# An antibody Fv against Alteromonadales glutaredoxin

This site on glutaredoxin from Alteromonadales poses a mixed chemical problem. A glutamine-rich strand runs between a charged helix and a glycine-containing loop, so a binder has to cover hydrophobic patches while satisfying the polar groups around them. All structures and binding effects here are model predictions, and experiments might show otherwise.

Target: MKLIRFLLGKLILLANAVFKPKKISRSLDAQQQIDKATAALTLFQYPACPFCVKVRRQMYRQQLNIRLENAKQANVAATLTEQGGKLQVPCLRIEQGGQEQWLYESGDIIKYLQQHYA

Starting Fv: VH: EVQLVQSGAELKKPGESLKISCKASGYNFSFGYIVWVRQMPGEGLEWMGSILVLIDTIRYSLSFEGRVTFSVDKSTTTAYLQWSSLKVSDSAIYYCARRSLRPGSPSKLDPWGQGTLVTVSS VL: DIVMTQSPSSLSASVGDRVTITCRASQSIDNYLNWYQQKPGKAPKVLIYAASNLQSGIPSRFSGSGSGSHFTLTISSLQPEDFATYYCQESDSSYPITFGQGTKVEIK

This is the structural model for those sequences.
């Protein structure tokens, strides 16, 4: 039973990696502007978390080079808990003008990315 | 200074519509939540729902879903609470508050608006 | 939904008394609990956030403690301006938000 679930998990991850979603393309200059605009974003995530994968797939569709932080690391987990208020992933930190918005929930994160960086 | 200023008291009859406002200033209105709280005469505080302003996502309390409508106008930094048909049981004080996700408390409600008294009587 | 239960629902006390108000959550909420004070005709204001952190501008006679499902607000020496209604509020998630039913502190 445990071996079967492990193998199914590996098969699912392999299938997800192979069947990447369609991505947009941009000119070099347009991509540089998007990369500058997204420099203030950080995604706190676990690499193998399904909800985190969902968000990273959306970032791939939109060609967003957003910083990823692995919340399995103690210092990252501490930052997420103390500054975001809860140890929960995925979480997007949005910094602007000395202010921060912390978005928990993959659906809210995806909605934000679609609305602001299409 | 961060402030929430609500519209004035309302005296209404059952069946009338009403839209009350909560004007925000002193912060980036798109960041954080606007929260609506009802206080019935002589009673405690009751969460009605919240608006995540950045993405226009609304969560209603089960008690209020279908009974009220929340909205925001980002250009005037104003949140609205709205009834299509008031009942006598809607007589209460209604507060708006900002929910901040700053370090130490992701759900701290600070500041609060001054409250809007709504009186519904025949 | 989380149910927040305050105790007592009301109390009478004299200036200088030590006052203790408790709040119980129906499930663990770690330290995600806030305390508010409301005076008649006024909006609530935050006293304590994240169970034990004193809000800026609040006198040090107010303190909060607890974690998990049992929380306490303490006023070490009650002052005339402290006669009010006090509410706890869980802050564990973006939704729902739940308040305790309130504790009215009256002049003895």
């Amino acid at each position: 039973m445990k071996l079967i679930r492990f193998l199914l998990g590996k098969l699912i991850l392999l299938a997800n990696a192979v069947f990447k979603p369609k991505k947009i393309s941009r000119s070099l200059d347009a991509q540089q502007q998007i990369d500058k605009a997204t420099a203030a974003l950080t995604l706190f995530q676990y690499p193998a978390c399904p909800f985190c994968v969902k968000v990273r797939r959306q970032m791939y569709r939109q060609q967003l080079n957003i910083r990823l932080e692995n919340a399995k690391q103690a210092n990252v987990a501490a930052t997420l808990t103390e500054q975001g208020g809860k140890l929960q992933v995925p979480c997007l930190r949005i910094e602007q003008g000395g202010q921060e918005q912390w978005l928990y929930e993959s659906g809210d994160i995806i909605k934000y990315l679609q609305q602001h960086y299409a | 200074e961060v402030q929430l200023v609500q519209s004035g008291a309302e005296l209404k009859k059952p069946g009338e519509s009403l839209k009350i406002s909560c004007k925000a200033s002193g912060y980036n209105f798109s960041f954080g939540y606007i929260v609506w709280v009802r206080q019935m005469p002589g009673e405690g505080l009751e969460w009605m729902g919240s608006i995540l302003v950045l993405i226009d996502t609304i969560r209603y309390s089960l008690s209020f879903e279908g009974r009220v409508t929340f909205s925001v106008d980002k250009s005037t930094t104003t949140a609205y609470l709205q009834w299509s048909s008031l009942k006598v049981s809607d007589s209460a004080i209604y507060y708006c508050a900002r929910r901040s996700l700053r370090p130490g408390s992701p759900s701290k409600l600070d500041p609060w608006g001054q409250g809007t008294l709504v009186t519904v009587s025949s | 939904d989380i149910v927040m239960t305050q105790s007592p629902s009301s109390l009478s006390a004299s200036v200088g008394d030590r006052v203790t108000i408790t709040c119980r959550a129906s499930q663990s909420i770690d330290n995600y609990l806030n305390w508010y004070q409301q005076k008649p005709g006024k909006a609530p204001k935050v006293l304590i956030y994240a169970a034990s952190n004193l809000q800026s501008g609040i006198p040090s006679r107010f303190s909060g403690s607890g974690s998990g499902s049992h929380f306490t607000l303490t006023i070490s020496s009650l002052q005339p301006e402290d006669f009010a209604t006090y509410y706890c509020q869980e802050s564990d998630s973006s939704y729902p938000i739940t308040f305790g039913q309130g504790t009215k502190v009256e002049i003895k």

HC and LC denote the binder's heavy and light chains, each numbered sequentially. Initially, CDR-H1 lies along the target strand, CDR-H2 meets the helix, and CDR-H3 and the LC face the loop. This design is the current lead until a mutant improves on it.

## The helix face and its surroundings

With HC threonine 57 to tryptophan, the complex is likely far looser than with the current lead. Thr57 hydrogen-bonds to target Lys111, whereas the mutant cannot be placed reliably. The indole probably sacrifices that bond and crowds the helix.

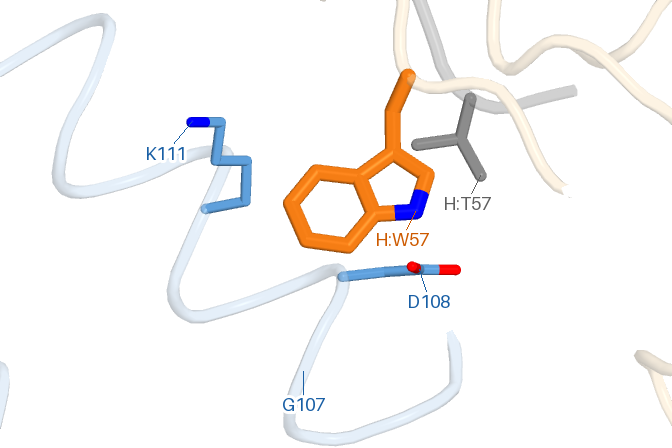
HC threonine 57 to tryptophan, with the old side chain gray, the new one orange, and target Gly107, Asp108 and Lys111 blue. Here and below, any dashes link polar atoms that lie close in one sampled model; the text goes by what most predictions agree on, which may be fewer bonds.

In the LC serine 94 to threonine mutant, the predicted hold on the target is essentially unchanged. Serine makes no persistent contact, and threonine only grazes target Glu105, so the extra methyl seems to have little to do.

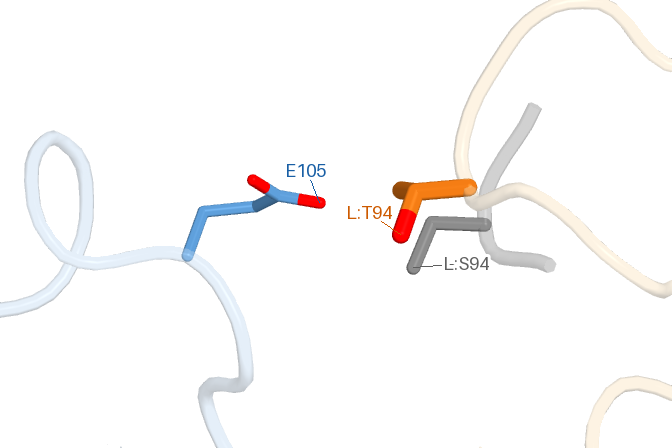
LC serine 94 to threonine, beside target Glu105.

Combining HC glycine 32 to valine, leucine 52 to glutamate and leucine 54 to valine gives a modelled interaction that loses a great deal of strength. In the lead, the Gly32 backbone bonds to target Gln101, while HC Leu52 and Leu54 cover target Leu103 and Tyr112. No dependable pose emerges. Burying a carboxylate against leucine could be costly, but these mutations cannot be separated.

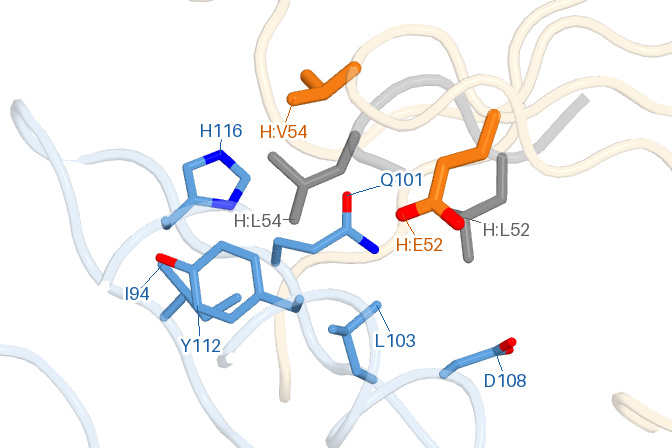
HC leucine 52 to glutamate and leucine 54 to valine, laid onto the earlier pose near target Leu103 and Tyr112.

## CDR-H3 and neighboring loops

The computed call for HC arginine 102 to valine, with LC aspartate 92 to phenylalanine and tyrosine 95 to arginine, is a large loss. LC Asp92 forms a salt bridge and a backbone hydrogen bond with target Lys86; the other residues touch the target only lightly. The mutant's placement is uncertain. Removing the lysine's charge partner is a plausible cause, though untested alone.

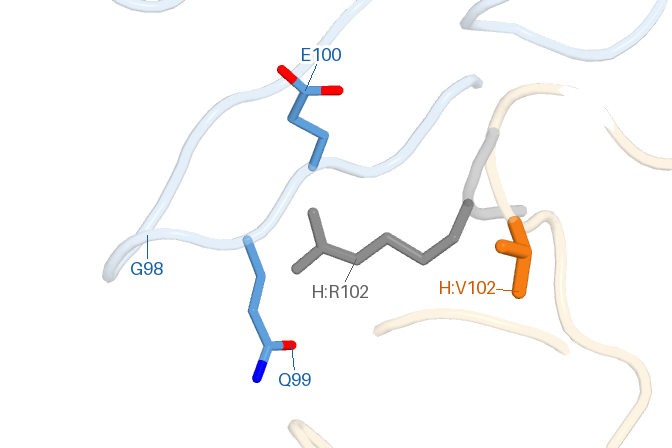
HC arginine 102 to valine, near target Gly98, Gln99 and Glu100.

The predicted verdict on HC leucine 101 to isoleucine is unchanged binding. Both isomers merely brush target Gln101 and Trp102. HC Gly104 gains a backbone bond to target Glu82, while the salt bridge from HC Arg59 to target Asp108 and the contact of HC Pro106 with target Gly85 disappear. These changes may cancel.

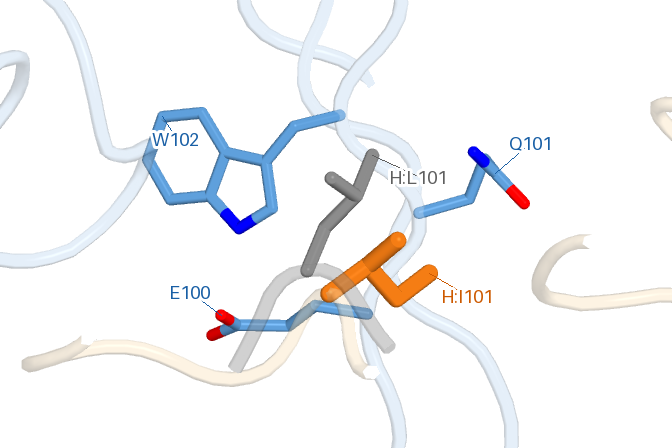
HC leucine 101 to isoleucine, beside target Glu100, Gln101 and Trp102.

The complex bearing HC glycine 104 to tyrosine is likely about as tight as the current lead's. A glancing contact with target Glu82 becomes a hydrogen bond between main chains. That bond does not use the ring, which seems to be tolerated without adding much.

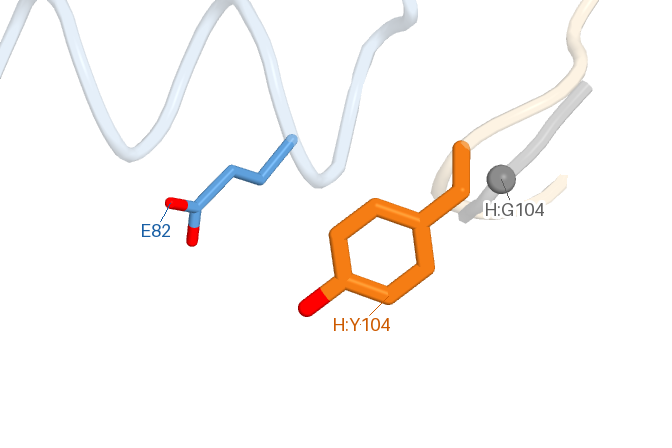
HC glycine 104 to tyrosine, beside target Glu82.

With HC leucine 52 to arginine, glycine 104 to aspartate and proline 106 to leucine, the expected hold is much weaker. The lead has Leu52 against target Leu103, Gly104 near target Glu82 and Pro106 against target Gly85; the mutant finds no convincing pose. Charge on a hydrophobic patch, or acid beside acid, could each contribute.

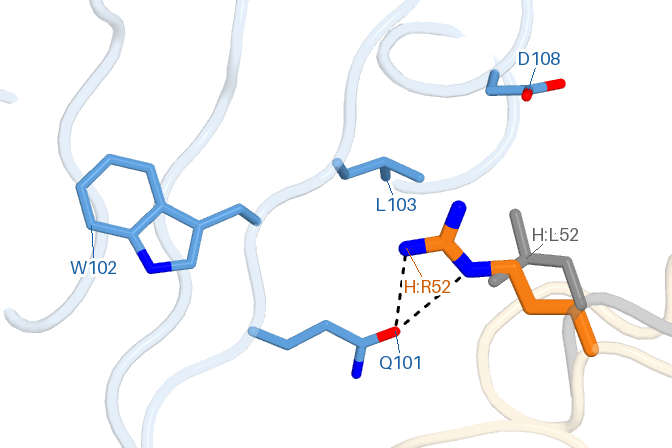
HC leucine 52 to arginine, near target Gln101, Trp102, Leu103 and Asp108.

The modelled interaction of HC aspartate 56 to tryptophan keeps roughly the lead's strength. Either residue only skims target Lys111, suggesting a peripheral position. LC Tyr95 gains a hydrogen bond to target Asp108, as HC Arg59 loses its bridge there and HC Pro106 leaves target Gly85.

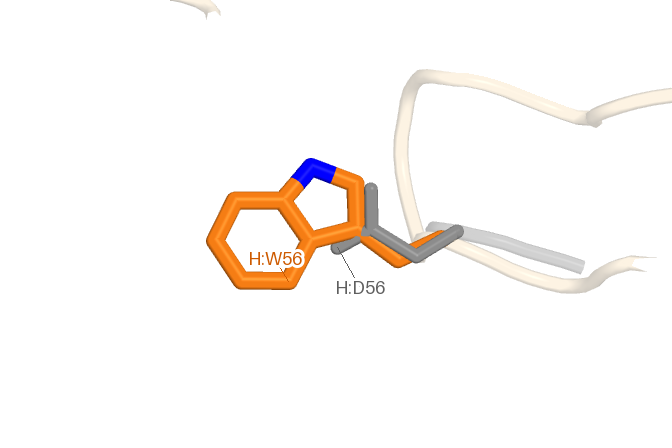
HC aspartate 56 to tryptophan, with no target residue close enough to be drawn.

## The target's glycine loop

The computed call for HC proline 103 to tyrosine, serine 105 to methionine and proline 106 to arginine is a gain, and this mutant becomes the current lead. Tyr103, like the proline, makes only light contact. Met105 rests against target Lys86 and Tyr104, where serine had no steady partner. Arg106 keeps the contact with target Gly85 and adds a hydrogen bond to its backbone.

The main chains of HC Leu101 and Arg102 also bond to target Trp102 and Gln101, respectively, although CDR-H1 loses contact with target Gln99 and Glu100. Removing the prolines may let CDR-H3 settle differently, but no single mutation can be credited.

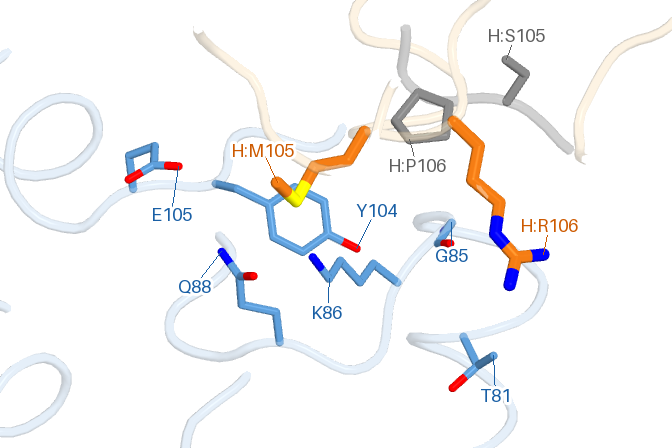
HC serine 105 to methionine and proline 106 to arginine, with the old binder laid onto the new pose near target Gly85, Lys86 and Tyr104.

The predicted verdict on HC glycine 104 to lysine is reduced binding. In the current lead, Gly104 shares a backbone bond with target Gly84; lysine merely grazes target Gly85. HC Met105 also leaves target Lys86, and HC Arg102 loses its bond to target Gln101. Tyrosine was tolerated here earlier, so the cost may reflect lysine's charge or the remodelled loop's tighter geometry.

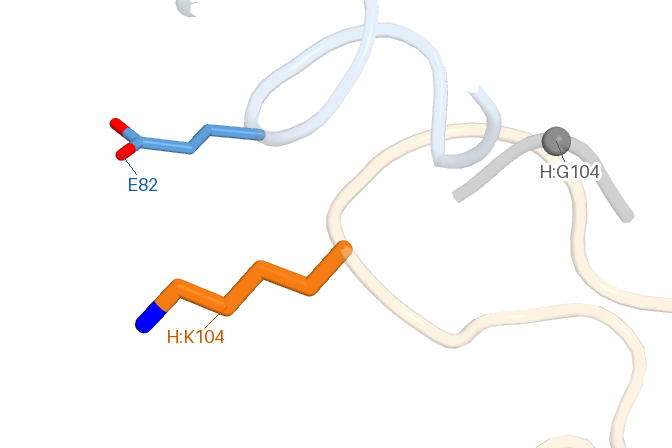
HC glycine 104 to lysine, with the old binder laid onto the new pose near target Glu82.

With HC threonine 57 to tyrosine and methionine 105 to tryptophan, plus LC tyrosine 32 to histidine, the complex is likely far looser. These positions had engaged target Lys111, Lys86 with Tyr104, and Gly85 with Lys86, respectively; now no pose is trustworthy. An aromatic at HC 57 echoes the earlier tryptophan, though the other mutations may share the blame.

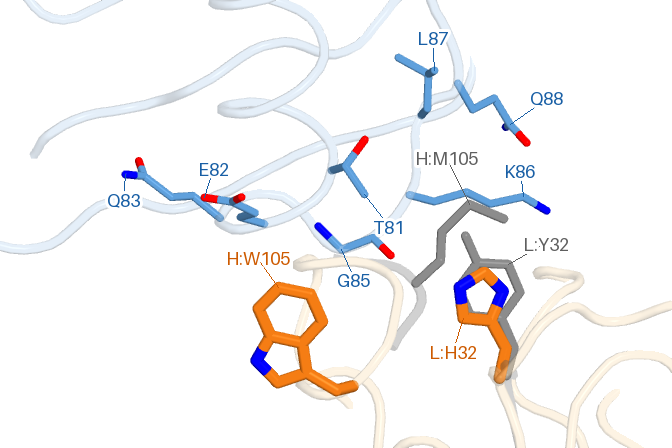
HC methionine 105 to tryptophan and LC tyrosine 32 to histidine, laid onto the earlier pose near target Gly85 and Lys86.

## The strand and its flanks

In the HC leucine 101 to glycine mutant, the predicted hold is much stronger, and it becomes the current lead. Glycine gives up leucine's contact with target Gln101 but retains the backbone bond to target Trp102. The pose shifts: HC Asn28 regains its backbone bond to target Gln99, and HC Phe31 again covers target Gln99 and Glu100. In exchange, HC Met105 leaves target Lys86 and Tyr104, and HC Arg102 releases target Gln101.

Removing the side chain probably lets CDR-H1 and CDR-H3 engage the strand together. Isoleucine, which changed little in the earlier loop, retains the bulk.

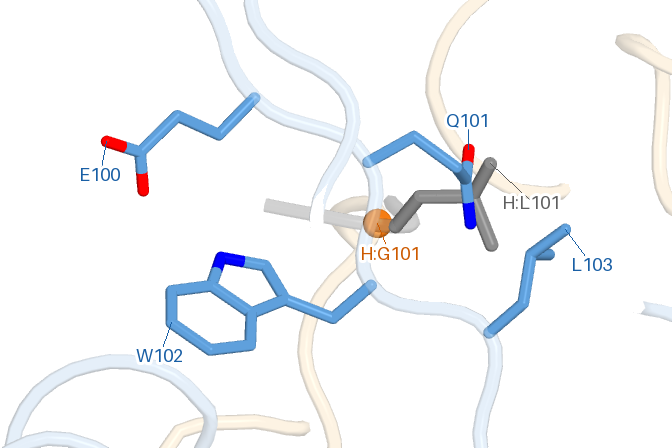
HC leucine 101 to glycine, beside target Glu100, Gln101, Trp102 and Leu103.

The modelled interaction of HC arginine 106 to isoleucine loses strength against the current lead. Arginine lies against target Gly85, while isoleucine makes no lasting contact. The shorter, branched side chain may fit this stretch of backbone poorly.

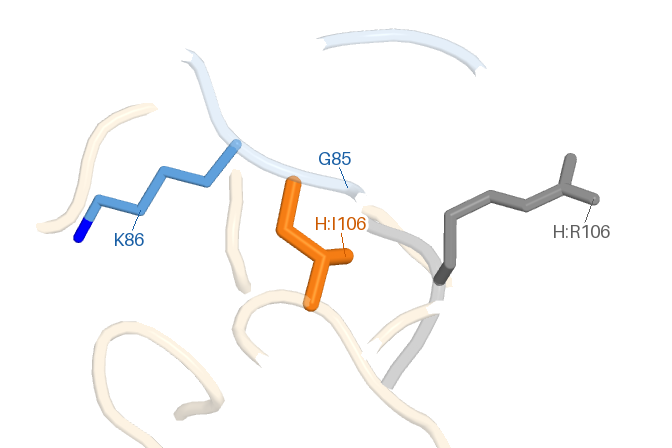
HC arginine 106 to isoleucine, with the old binder laid onto the new pose near target Gly85 and Lys86.

The computed call for HC leucine 52 to proline is a large loss. The contact with target Leu103 vanishes, and HC Ile55 loses its backbone bonds to target Lys111 and Gln115. Proline probably distorts CDR-H2 as well as uncovering the patch. Like glutamate and arginine, it cannot supply leucine's hydrophobic reach.

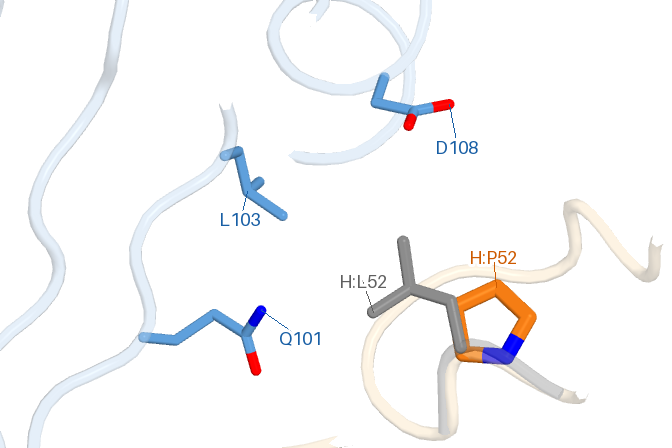
HC leucine 52 to proline, near target Gln101, Leu103 and Asp108.

The predicted verdict on HC phenylalanine 31 to isoleucine, arginine 59 to glycine and tyrosine 103 to serine is sharply reduced binding. Phe31 spans target Ile94, Gln96 and Gln99 through Gln101; isoleucine keeps only Gln99. Gly59 cannot bridge to target Asp108, and the bond from HC Gly101 to target Trp102 also goes. Ser103 still reaches target Gly84 and Tyr104, so the other mutations look more suspect, though none is isolated.

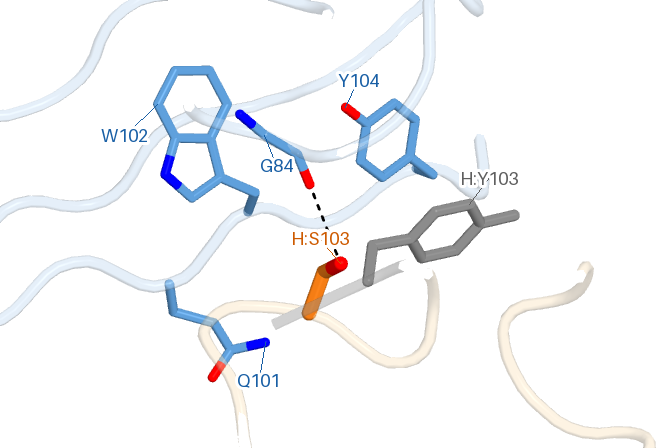
HC tyrosine 103 to serine, with the old binder laid onto the new pose near target Gly84, Trp102 and Tyr104.

## What this target wants

The best design carries HC Gly101, Tyr103, Met105 and Arg106. It is predicted to bind far better than the start, with a confidently modelled interface.

Final Fv: VH: EVQLVQSGAELKKPGESLKISCKASGYNFSFGYIVWVRQMPGEGLEWMGSILVLIDTIRYSLSFEGRVTFSVDKSTTTAYLQWSSLKVSDSAIYYCARRSGRYGMRSKLDPWGQGTLVTVSS VL: DIVMTQSPSSLSASVGDRVTITCRASQSIDNYLNWYQQKPGKAPKVLIYAASNLQSGIPSRFSGSGSGSHFTLTISSLQPEDFATYYCQESDSSYPITFGQGTKVEIK

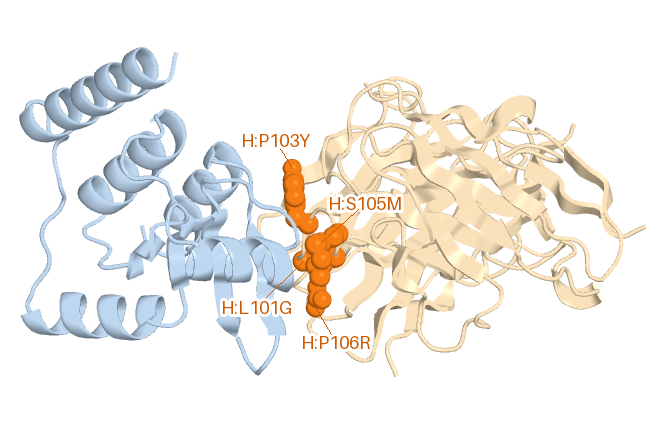
The final complex, with the target pale blue, the binder pale orange and side chains that differ from the start as orange spheres.

Along the target strand, the predictions favor a broad aromatic at HC 31 and glycine at HC 101, with backbone bonds from HC 28, 32 and 101. HC Arg102 adds a salt bridge to target Glu100. Around the helix, they favor aliphatic residues at HC 52, 54 and 55, a small hydroxyl-bearing residue at HC 57 for target Lys111, and arginine at HC 59 for target Asp108.

At the target loop, the favored arrangement has HC Tyr103 and Met105 bonding through their backbones to target Gly84 and Gly85, with HC Arg106 alongside. LC Tyr32 and Asp92 give target Lys86 an aromatic surface and a countercharge.

The predictions argue against tryptophan at HC 57, proline at HC 52, lysine at HC 104 and isoleucine at HC 106. Charge at HC 52 also looks unfavorable, although that evidence comes only from combined mutations.